A protein surface that mixes oily side chains with lysines poses a chemical problem: a binder must cover the oily parts without burying charges that have no partner. Here that surface belongs to an ABM domain-containing protein from Sistotremastrum, and the binder is a nanobody. All structures and changes in binding below are computed, not measured.

Target: MSASPKKIGGRFTLVAKIIAKAGKEQDVAKYLNAVRLSAISDKEPNCYTYRVNQFQNTFVIFEEYENPEALKFHSQQPDFQAWSKQIPNLVEGTPEVHFFKEQTSKL

Starting nanobody: QVQLVESGGGLVQAGGSLRLSCAASGSTFSDYLMGWYRQAPGKQRDFLAVITTDGSTAYADSVKGRFTISRDNAKNTAYLQMNSLKVEDTAVYYCAAAEYGPYSPAYWGQGTQVTVSS

In silico complex, binder last:
Amino acid sequence: MSASPKKIGGRFTLVAKIIAKAGKEQDVAKYLNAVRLSAISDKEPNCYTYRVNQFQNTFVIFEEYENPEALKFHSQQPDFQAWSKQIPNLVEGTPEVHFFKEQTSKL
Amino acid sequence: QVQLVESGGGLVQAGGSLRLSCAASGSTFSDYLMGWYRQAPGKQRDFLAVITTDGSTAYADSVKGRFTISRDNAKNTAYLQMNSLKVEDTAVYYCAAAEYGPYSPAYWGQGTQVTVSS
């Protein structure tokens, strides 16, 4: 099961892996791009990174937030809500989501 | 911490109905989005339905119109009403709880078997 970002405290990164259902890859890409454009805009000042990567049906999203409240705010945005309502129709299985503390050592 | 226990599964004839329950214990139930998923043998777990903290719902197309998710915050329980059941609905059904949207469930139940016979 995915860990909660509350266990990290403060700024955190998130990696999500999503498998599009066969033939739904372009729809997934379209919704995720709308979410990305909202996330990198001035609407979400506490989302620092939102990068969508794709290979075939596999999408990996790398995200960074100031705190868990920034992620909650992200989840309330109109483009995220629209994406969330499509997940049951577009995504195979369950999204994988993992939370991390960025390693900041210069070594 | 939230602990989730599903109940209400069983054997039912095609065209029939079942209501699944997901009892939550531990933390404040009203703070979580509640979802229902299913997994047939040899297949990945599929998302079926979600109900938000304010009662908004969304459904997979395969169950829309036949399945209804609901919640009773006073009883710390989520429900899945399943009508017009088909043999293809045979699976283990899971409930899940999430804080941050339907793609990041933090807690899962153990599952309850639903078997639909023709």
């Amino acid at each position: 099961m995915s860990a909660s970002p509350k266990k990290i405290g403060g700024r955190f990164t998130l990696v999500a892996k999503i498998i599009a259902k066969a033939g739904k890859e372009q729809d997934v890409a379209k919704y995720l791009n709308a979410v990305r454009l909202s996330a990198i805009s001035d609407k979400e000042p506490n989302c620092y990174t939102y990068r969508v990567n794709q290979f075939q049906n596999t999408f990996v999203i790398f995200e960074e937030y100031e705190n868990p409240e920034a992620l909650k705010f992200h989840s309330q945005q109109p483009d995220f809500q629209a994406w969330s309502k499509q997940i049951p129709n577009l995504v195979e299985g369950t999204p994988e989501v993992h939370f991390f503390k960025e390693q900041t050592s210069k070594l | 911490q939230v602990q989730l226990v599903e109940s209400g599964g069983g054997l039912v004839q095609a065209g029939g109905s079942l209501r699944l329950s997901c009892a939550a214990s531990g933390s404040t139930f009203s703070d979580y989005l509640m979802g229902w998923y299913r997994q047939a043998p040899g297949k990945q777990r599929d998302f079926l339905a979600v109900i938000t903290t304010d009662g908004s719902t969304a459904y997979a197309d395969s169950v829309k119109g036949r399945f209804t998710i609901s919640r009773d915050n006073a009883k710390n329980t989520a429900y899945l009403q399943m009508n017009s059941l088909k043999v293809e609905d045979t699976a283990v059904y899971y409930c899940a709880a999430a804080e941050y949207g339907p793609y990041s469930p933090a807690y899962w139940g153990q599952g309850t078997q639903v078997t639909v016979s023709s």

Numbering is sequential along each chain, with no antibody scheme. Replacements are always in the binder, and the residues they touch are always the target's. Each candidate is made from, and compared with, the best design so far, called the incumbent.

Problem: In the binder's CDR3 loop, Tyr100 lies against Pro5, Pro68, Leu71 and Lys72, while Ser104 grazes Val97. Which way does predicted affinity move with p.Tyr100Glu and p.Ser104Ile?

Solution: It stays about level, so the incumbent remains. Glu100 keeps Leu71 and makes a backbone hydrogen bond with Ser75, while Ile104 reaches the target's Phe99. These gains may offset the lost ring.

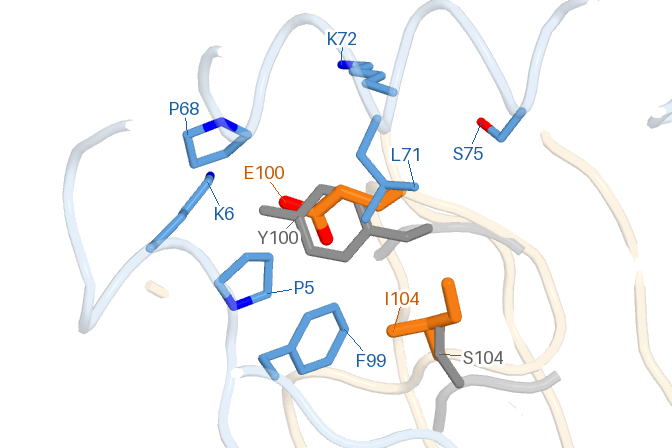
Replacements p.Tyr100Glu and p.Ser104Ile near target Leu71, Ser75 and Phe99, with old side chains gray, new ones orange and target residues blue. Only one of the repeated predictions is pictured each time, with dashes for its possible hydrogen bonds; the description keeps to bonds found in a majority of the models.

Problem: The binder's Glu99 forms a salt bridge with Lys6, and Tyr100 rests on the patch around Leu71. What do p.Glu99Ile and p.Tyr100Trp do to modelled binding?

Solution: They impair it, and no reliable pose emerges. The lost charge pair, the bulkier ring or both could be responsible.

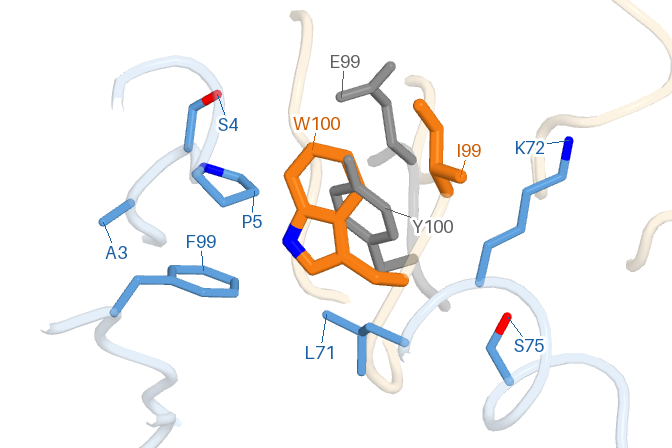
Replacements p.Glu99Ile and p.Tyr100Trp near target Pro5, Leu71 and Lys72.

Problem: Should p.Tyr100Leu alone, removing the ring that meets Pro5, Pro68, Leu71 and Lys72, be expected to change binding?

Solution: Yes, for the worse, and the candidate cannot be placed with confidence. Oiliness alone seems insufficient: leucine may lack both the ring's flat face and the hydrogen bond seen with glutamate.

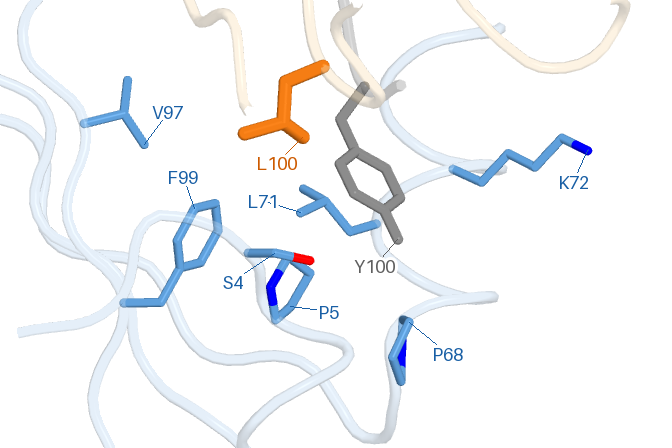
Replacement p.Tyr100Leu near target Pro5, Pro68, Leu71 and Lys72.

Problem: In CDR2, Tyr59 only brushes Pro88 and Asn89. Does p.Tyr59His bring stronger predicted binding?

Solution: No, it roughly matches the incumbent and is not kept. Histidine brushes the same residues, suggesting a peripheral position.

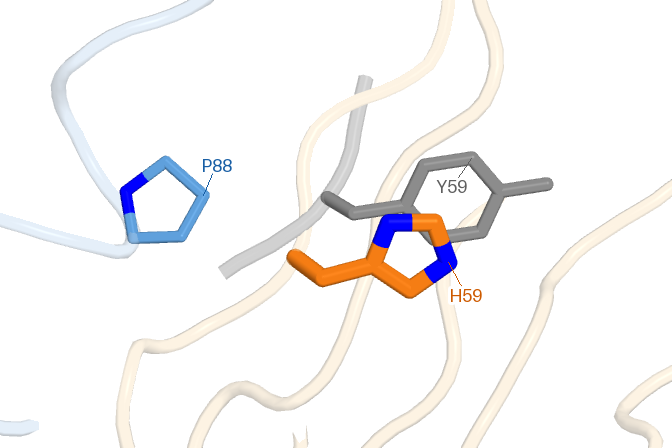
Replacement p.Tyr59His near target Pro88.

Problem: Tyr103 in CDR3 rests on Ile87 and Pro95. Where does computed affinity go with p.Tyr103Lys?

Solution: Downward, leaving no trustworthy pose. A charged amine is probably a poor partner for these nonpolar side chains.

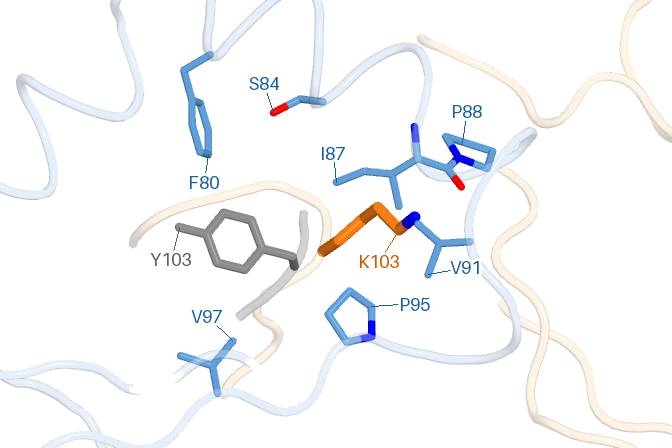
Replacement p.Tyr103Lys, laid onto the earlier design's pose, near target Ile87 and Pro95.

Problem: Gly101 in CDR3 has no side chain and makes only glancing contact with Phe80. How does p.Gly101Phe affect predicted binding?

Solution: It improves it, and this candidate becomes the incumbent. The new ring nestles among Leu14, Leu71, Phe80 and Val97. It appears to fill a hydrophobic pocket that glycine leaves empty, shielding oily surface from water.

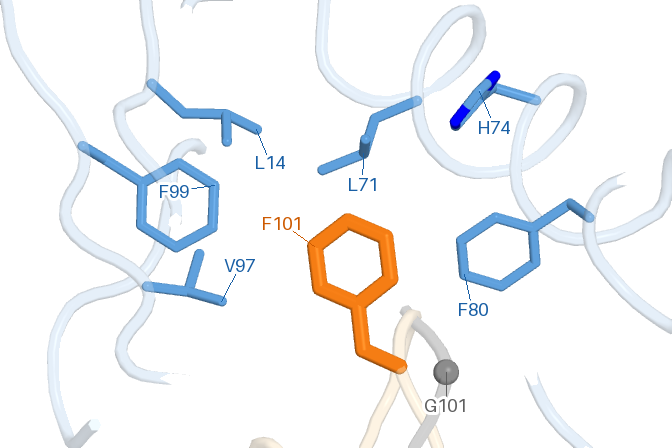
Replacement p.Gly101Phe among target Leu14, Leu71, Phe80 and Val97.

Problem: Tyr103 now touches Ser84, Ile87 and Pro88 and hydrogen-bonds to the Ser84 backbone, while Ser104 meets Val97. Should p.Tyr103Leu with p.Ser104Thr be expected to alter binding?

Solution: They leave it about intact, and the incumbent stays. Leu103 covers Ile87 and Pro95, and Thr104 keeps Val97. Elsewhere, the binder's Phe101 loses Leu14, but its Asp31 gains a backbone hydrogen bond with Lys72 and its Ala58 reaches Pro88. Leucine seems to preserve enough nonpolar contact here.

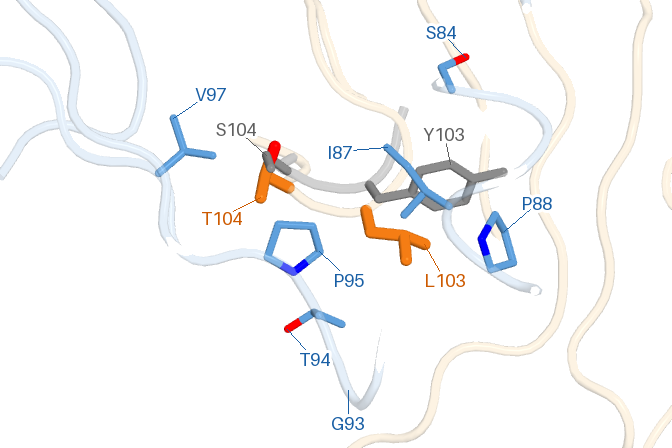
Replacements p.Tyr103Leu and p.Ser104Thr near target Ile87, Pro95 and Val97.

Problem: Glu99 pairs with Lys6 and makes a backbone hydrogen bond with Lys72, Ser104 touches Val97, and Ala106 has no steady partner. Do p.Glu99Asp, p.Ser104Met and p.Ala106Glu strengthen modelled binding?

Solution: No, it weakens. Asp99 keeps the salt bridge but loses the Lys72 bond, and Glu106 skims the target's Phe99. Met104 spreads over Phe80, Pro95 and Val97, while the binder's Phe101 loses Val97. Methionine may crowd that ring, though no replacement can be blamed individually.

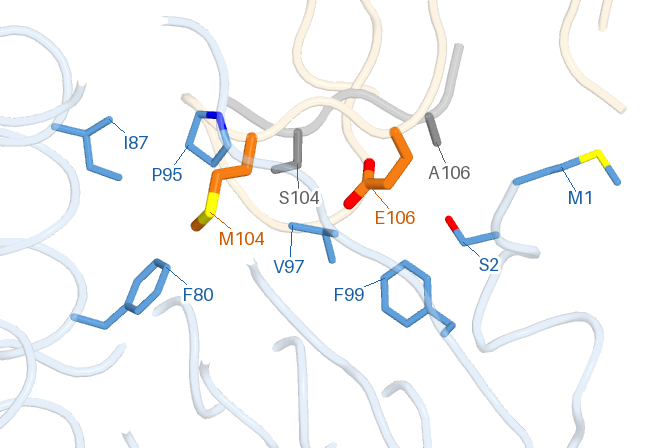
Replacements p.Ser104Met and p.Ala106Glu near target Phe80, Pro95, Val97 and Phe99.

Problem: Tyr59 grazes Pro88, and Glu99 engages Lys6 and Lys72. In which direction do p.Tyr59Phe and p.Glu99Val move predicted affinity?

Solution: Downward. Phe59 has no steady contact, and the binder's Ser104 leaves Val97. Val99 leans on Pro5 and Lys6 but cannot pair with a charge, which is a plausible cause of the decline.

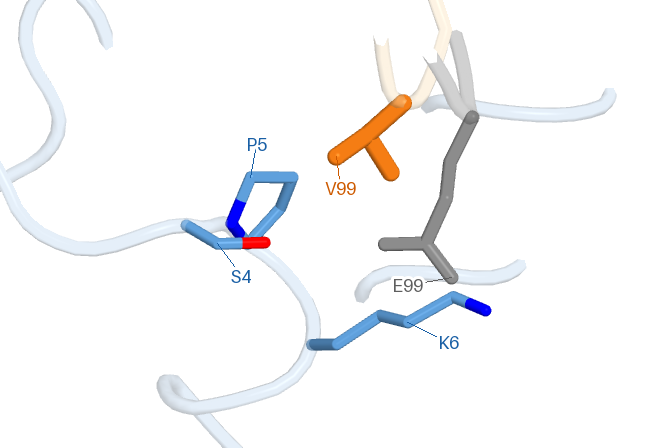
Replacement p.Glu99Val near target Pro5 and Lys6.

Problem: Phe101 sits among Leu14, Leu71, Phe80 and Val97, with Tyr59 out by Pro88. What is the computed effect of p.Tyr59Phe and p.Phe101Tyr on binding?

Solution: They impair it. Phe59 again lacks a steady partner, and Tyr101 trades Leu14 for Ser75. A hydroxyl may fit poorly in the oily pocket, but the replacement at position 59 could contribute.

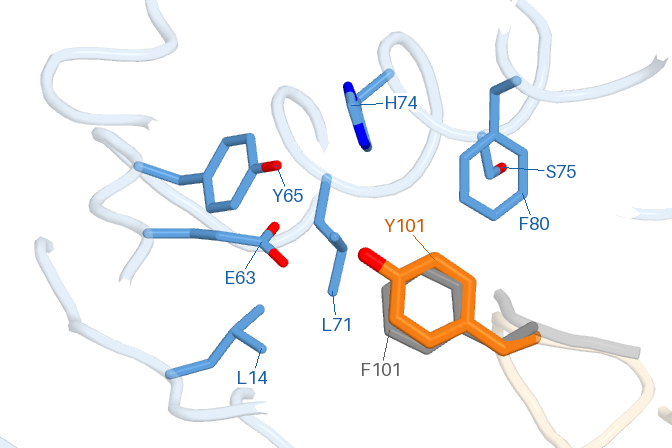
Replacement p.Phe101Tyr near target Leu14, Leu71, Ser75 and Phe80.

Problem: Tyr100 contacts Pro5, Leu71 and Lys72, while the binder's Ala58 and Ala106 have no stable contacts. Should we expect p.Ala58Asn, p.Tyr100Phe and p.Ala106Gln to change binding?

Solution: Yes, for the better, and all three pass into the new incumbent. Phe100 keeps the tyrosine's partners and adds Pro68, so the hydroxyl looks dispensable. Asn58 brushes Pro88, and Gln106 lightly touches Ala3, Ser4, Pro5 and Phe99. This candidate alone cannot apportion the credit.

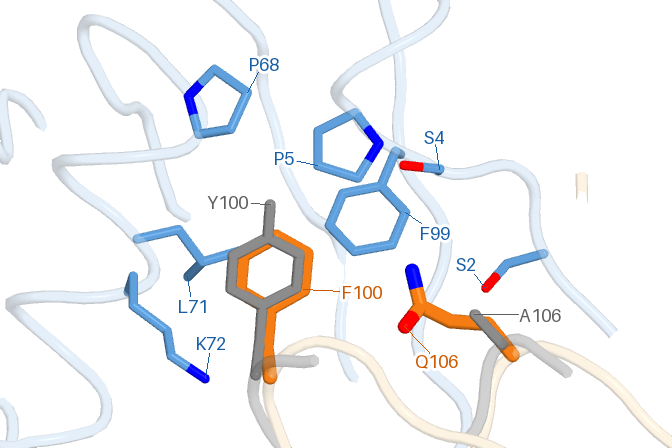
Replacements p.Tyr100Phe and p.Ala106Gln near target Ser4, Pro5, Pro68, Leu71 and Phe99.

Problem: Tyr103 lies on Ile87 and Pro88. Is binding predicted to be stronger with p.Tyr103Asp?

Solution: No, it weakens. The pose shifts, and Asp103 meets Thr94 instead. The binder's Phe47 and Asn58 gain Pro88 and Lys85 respectively, but Glu99 loses its Lys72 bond and Ser104 loses Val97. Charge of either sign seems unwelcome at position 103.

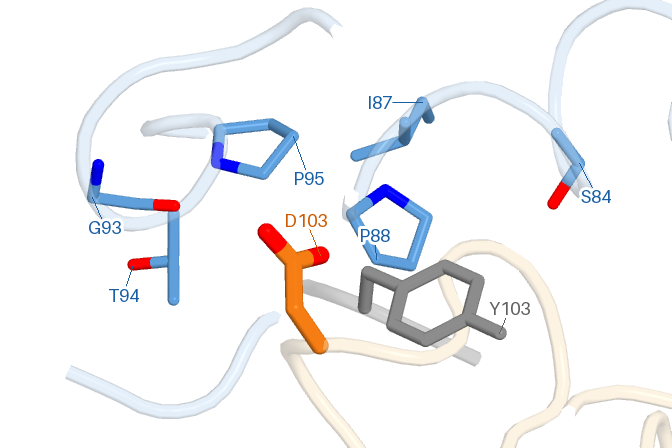
Replacement p.Tyr103Asp near target Ile87, Pro88 and Thr94.

Problem: Gln106 makes only light contact with Ala3, Ser4, Pro5 and Phe99. Which way does modelled affinity go with the reversion p.Gln106Ala?

Solution: Downward. Alanine just reaches Ala3. This lone replacement shows that glutamine contributes, perhaps because its longer side chain extends along the target's N-terminal segment.

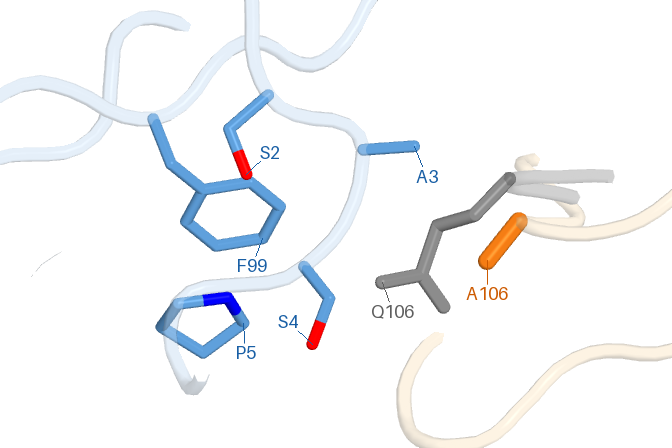
Replacement p.Gln106Ala near target Ala3, Ser4, Pro5 and Phe99.

Problem: Leu33 in CDR1 grazes Lys72. Glu99 bonds with Ser4, Lys6 and Lys72, and Ser104 touches Val97 and hydrogen-bonds to the Pro95 backbone. What do p.Leu33Asn, p.Glu99Lys and p.Ser104Thr do to predicted binding?

Solution: They impair it, despite new contacts from the binder's Phe47, Tyr103 and Pro105. Asn33 has no steady partner, Thr104 rests on Pro95 and Val97 without the hydrogen bond, and Lys99 scarcely reaches Lys6. Turning a charge attraction into repulsion is the likeliest cost, though it is not isolated.

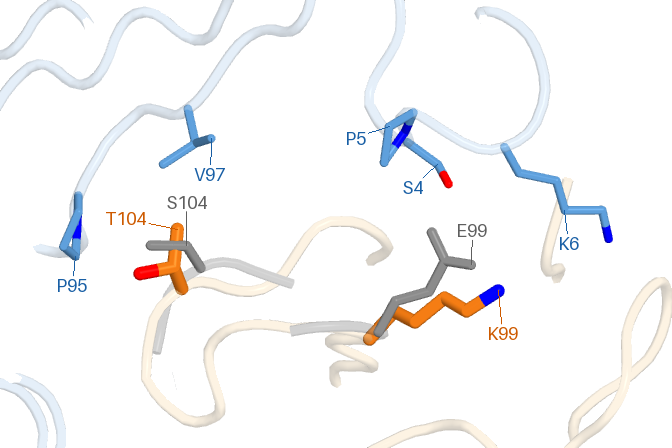
Replacements p.Glu99Lys and p.Ser104Thr near target Lys6, Pro95 and Val97.

Problem: Tyr103 covers Ile87 and Pro88, and Ser104 meets Pro95 and Val97. Should p.Tyr103Trp with p.Ser104Ile be expected to leave binding intact?

Solution: No, they make it far worse. The pose shifts, with Trp103 against Phe80, Ile87, Thr94 and Pro95, and Ile104 against Ala3 and Val97. Two enlarged neighbors may push the loop out of place, so broader contact need not mean better fit.

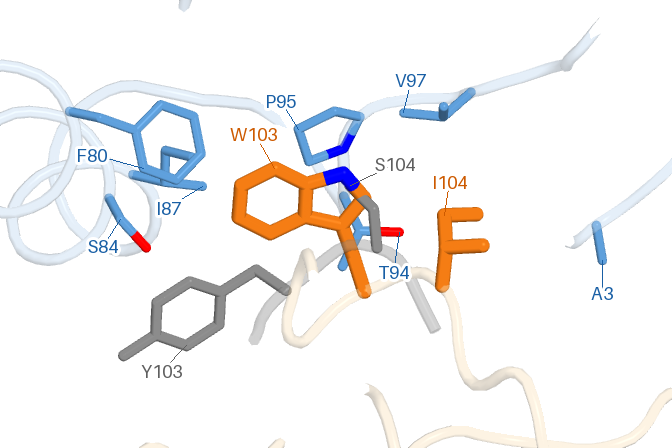
Replacements p.Tyr103Trp and p.Ser104Ile near target Ala3, Phe80, Ile87, Pro95 and Val97.

Problem: Leu33 skims Lys72, while Ser104 touches Val97 and bonds to the Pro95 backbone. Do p.Leu33His and p.Ser104Ala yield stronger computed binding?

Solution: Yes, and both enter the new incumbent. His33 has no steady contact, Ala104 sits against Pro95, and the binder's framework residue Phe47 gains Pro88. A small methyl group may let the loop settle, but these contacts do not clearly explain the gain or assign it to either replacement.

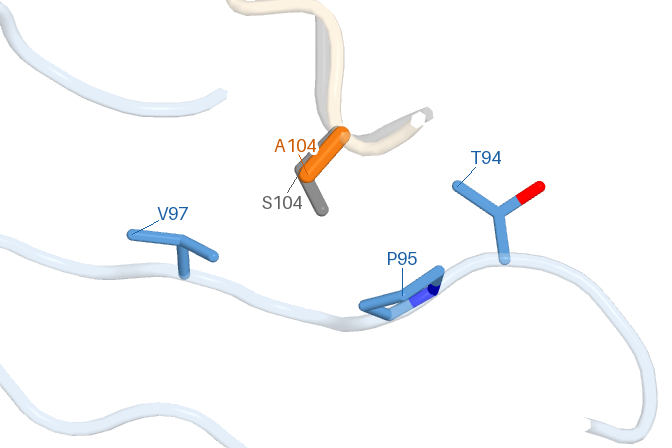
Replacement p.Ser104Ala near target Thr94, Pro95 and Val97.

Problem: Phe101 contacts Leu14, Leu71, Ser75, Phe80 and Val97. Where does predicted affinity move with p.Phe101Leu?

Solution: Downward, so the incumbent stands. Leucine loses Leu14 and Ser75, and the binder's Glu99 loses its Lys72 bond, although Tyr103 gains Pro95 and Ala104 gains Val97. The smaller side chain probably underfills the pocket.

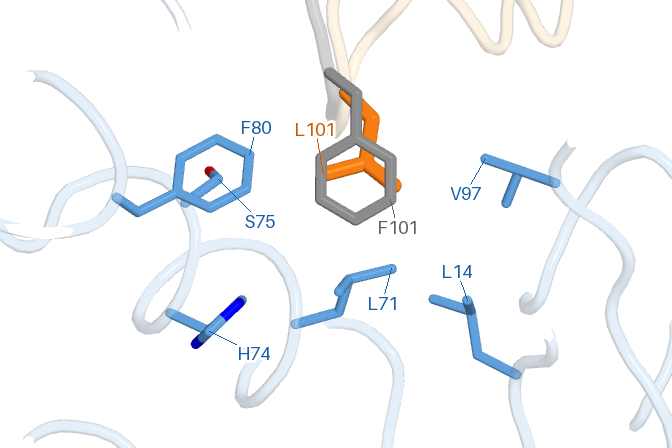
Replacement p.Phe101Leu among target Leu14, Leu71, Ser75, Phe80 and Val97.

The best design overall carries p.Leu33His, p.Ala58Asn, p.Tyr100Phe, p.Gly101Phe, p.Ser104Ala and p.Ala106Gln. It is predicted to bind far better than the starting nanobody, with a confidently modelled interface.

Final nanobody: QVQLVESGGGLVQAGGSLRLSCAASGSTFSDYHMGWYRQAPGKQRDFLAVITTDGSTNYADSVKGRFTISRDNAKNTAYLQMNSLKVEDTAVYYCAAAEFFPYAPQYWGQGTQVTVSS

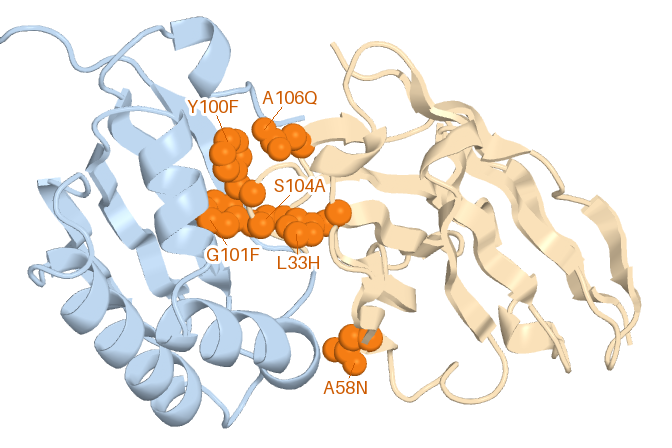
The whole final complex, with the target pale blue, the binder pale orange and side chains that differ from the start as orange spheres.

For this target, the predictions favor an interface carried by CDR3, with the binder's framework Phe47 resting on Pro88. Binder position 101 wants phenylalanine in the pocket lined by Leu14, Leu71, Phe80 and Val97. Phenylalanine also suits position 100, over Pro5, Pro68, Leu71 and Lys72, and glutamate at 99 supplies the charge partner for Lys6. Position 103 wants a largely nonpolar side chain against Ile87, preferably tyrosine or perhaps leucine. A small alanine at 104 fits beside Pro95, and glutamine outperforms alanine at 106.

The predictions argue against charge at 103, leucine at 100 or 101, and enlarging 103 and 104 together. Every candidate that gives up Glu99 also fares worse, though always alongside other replacements.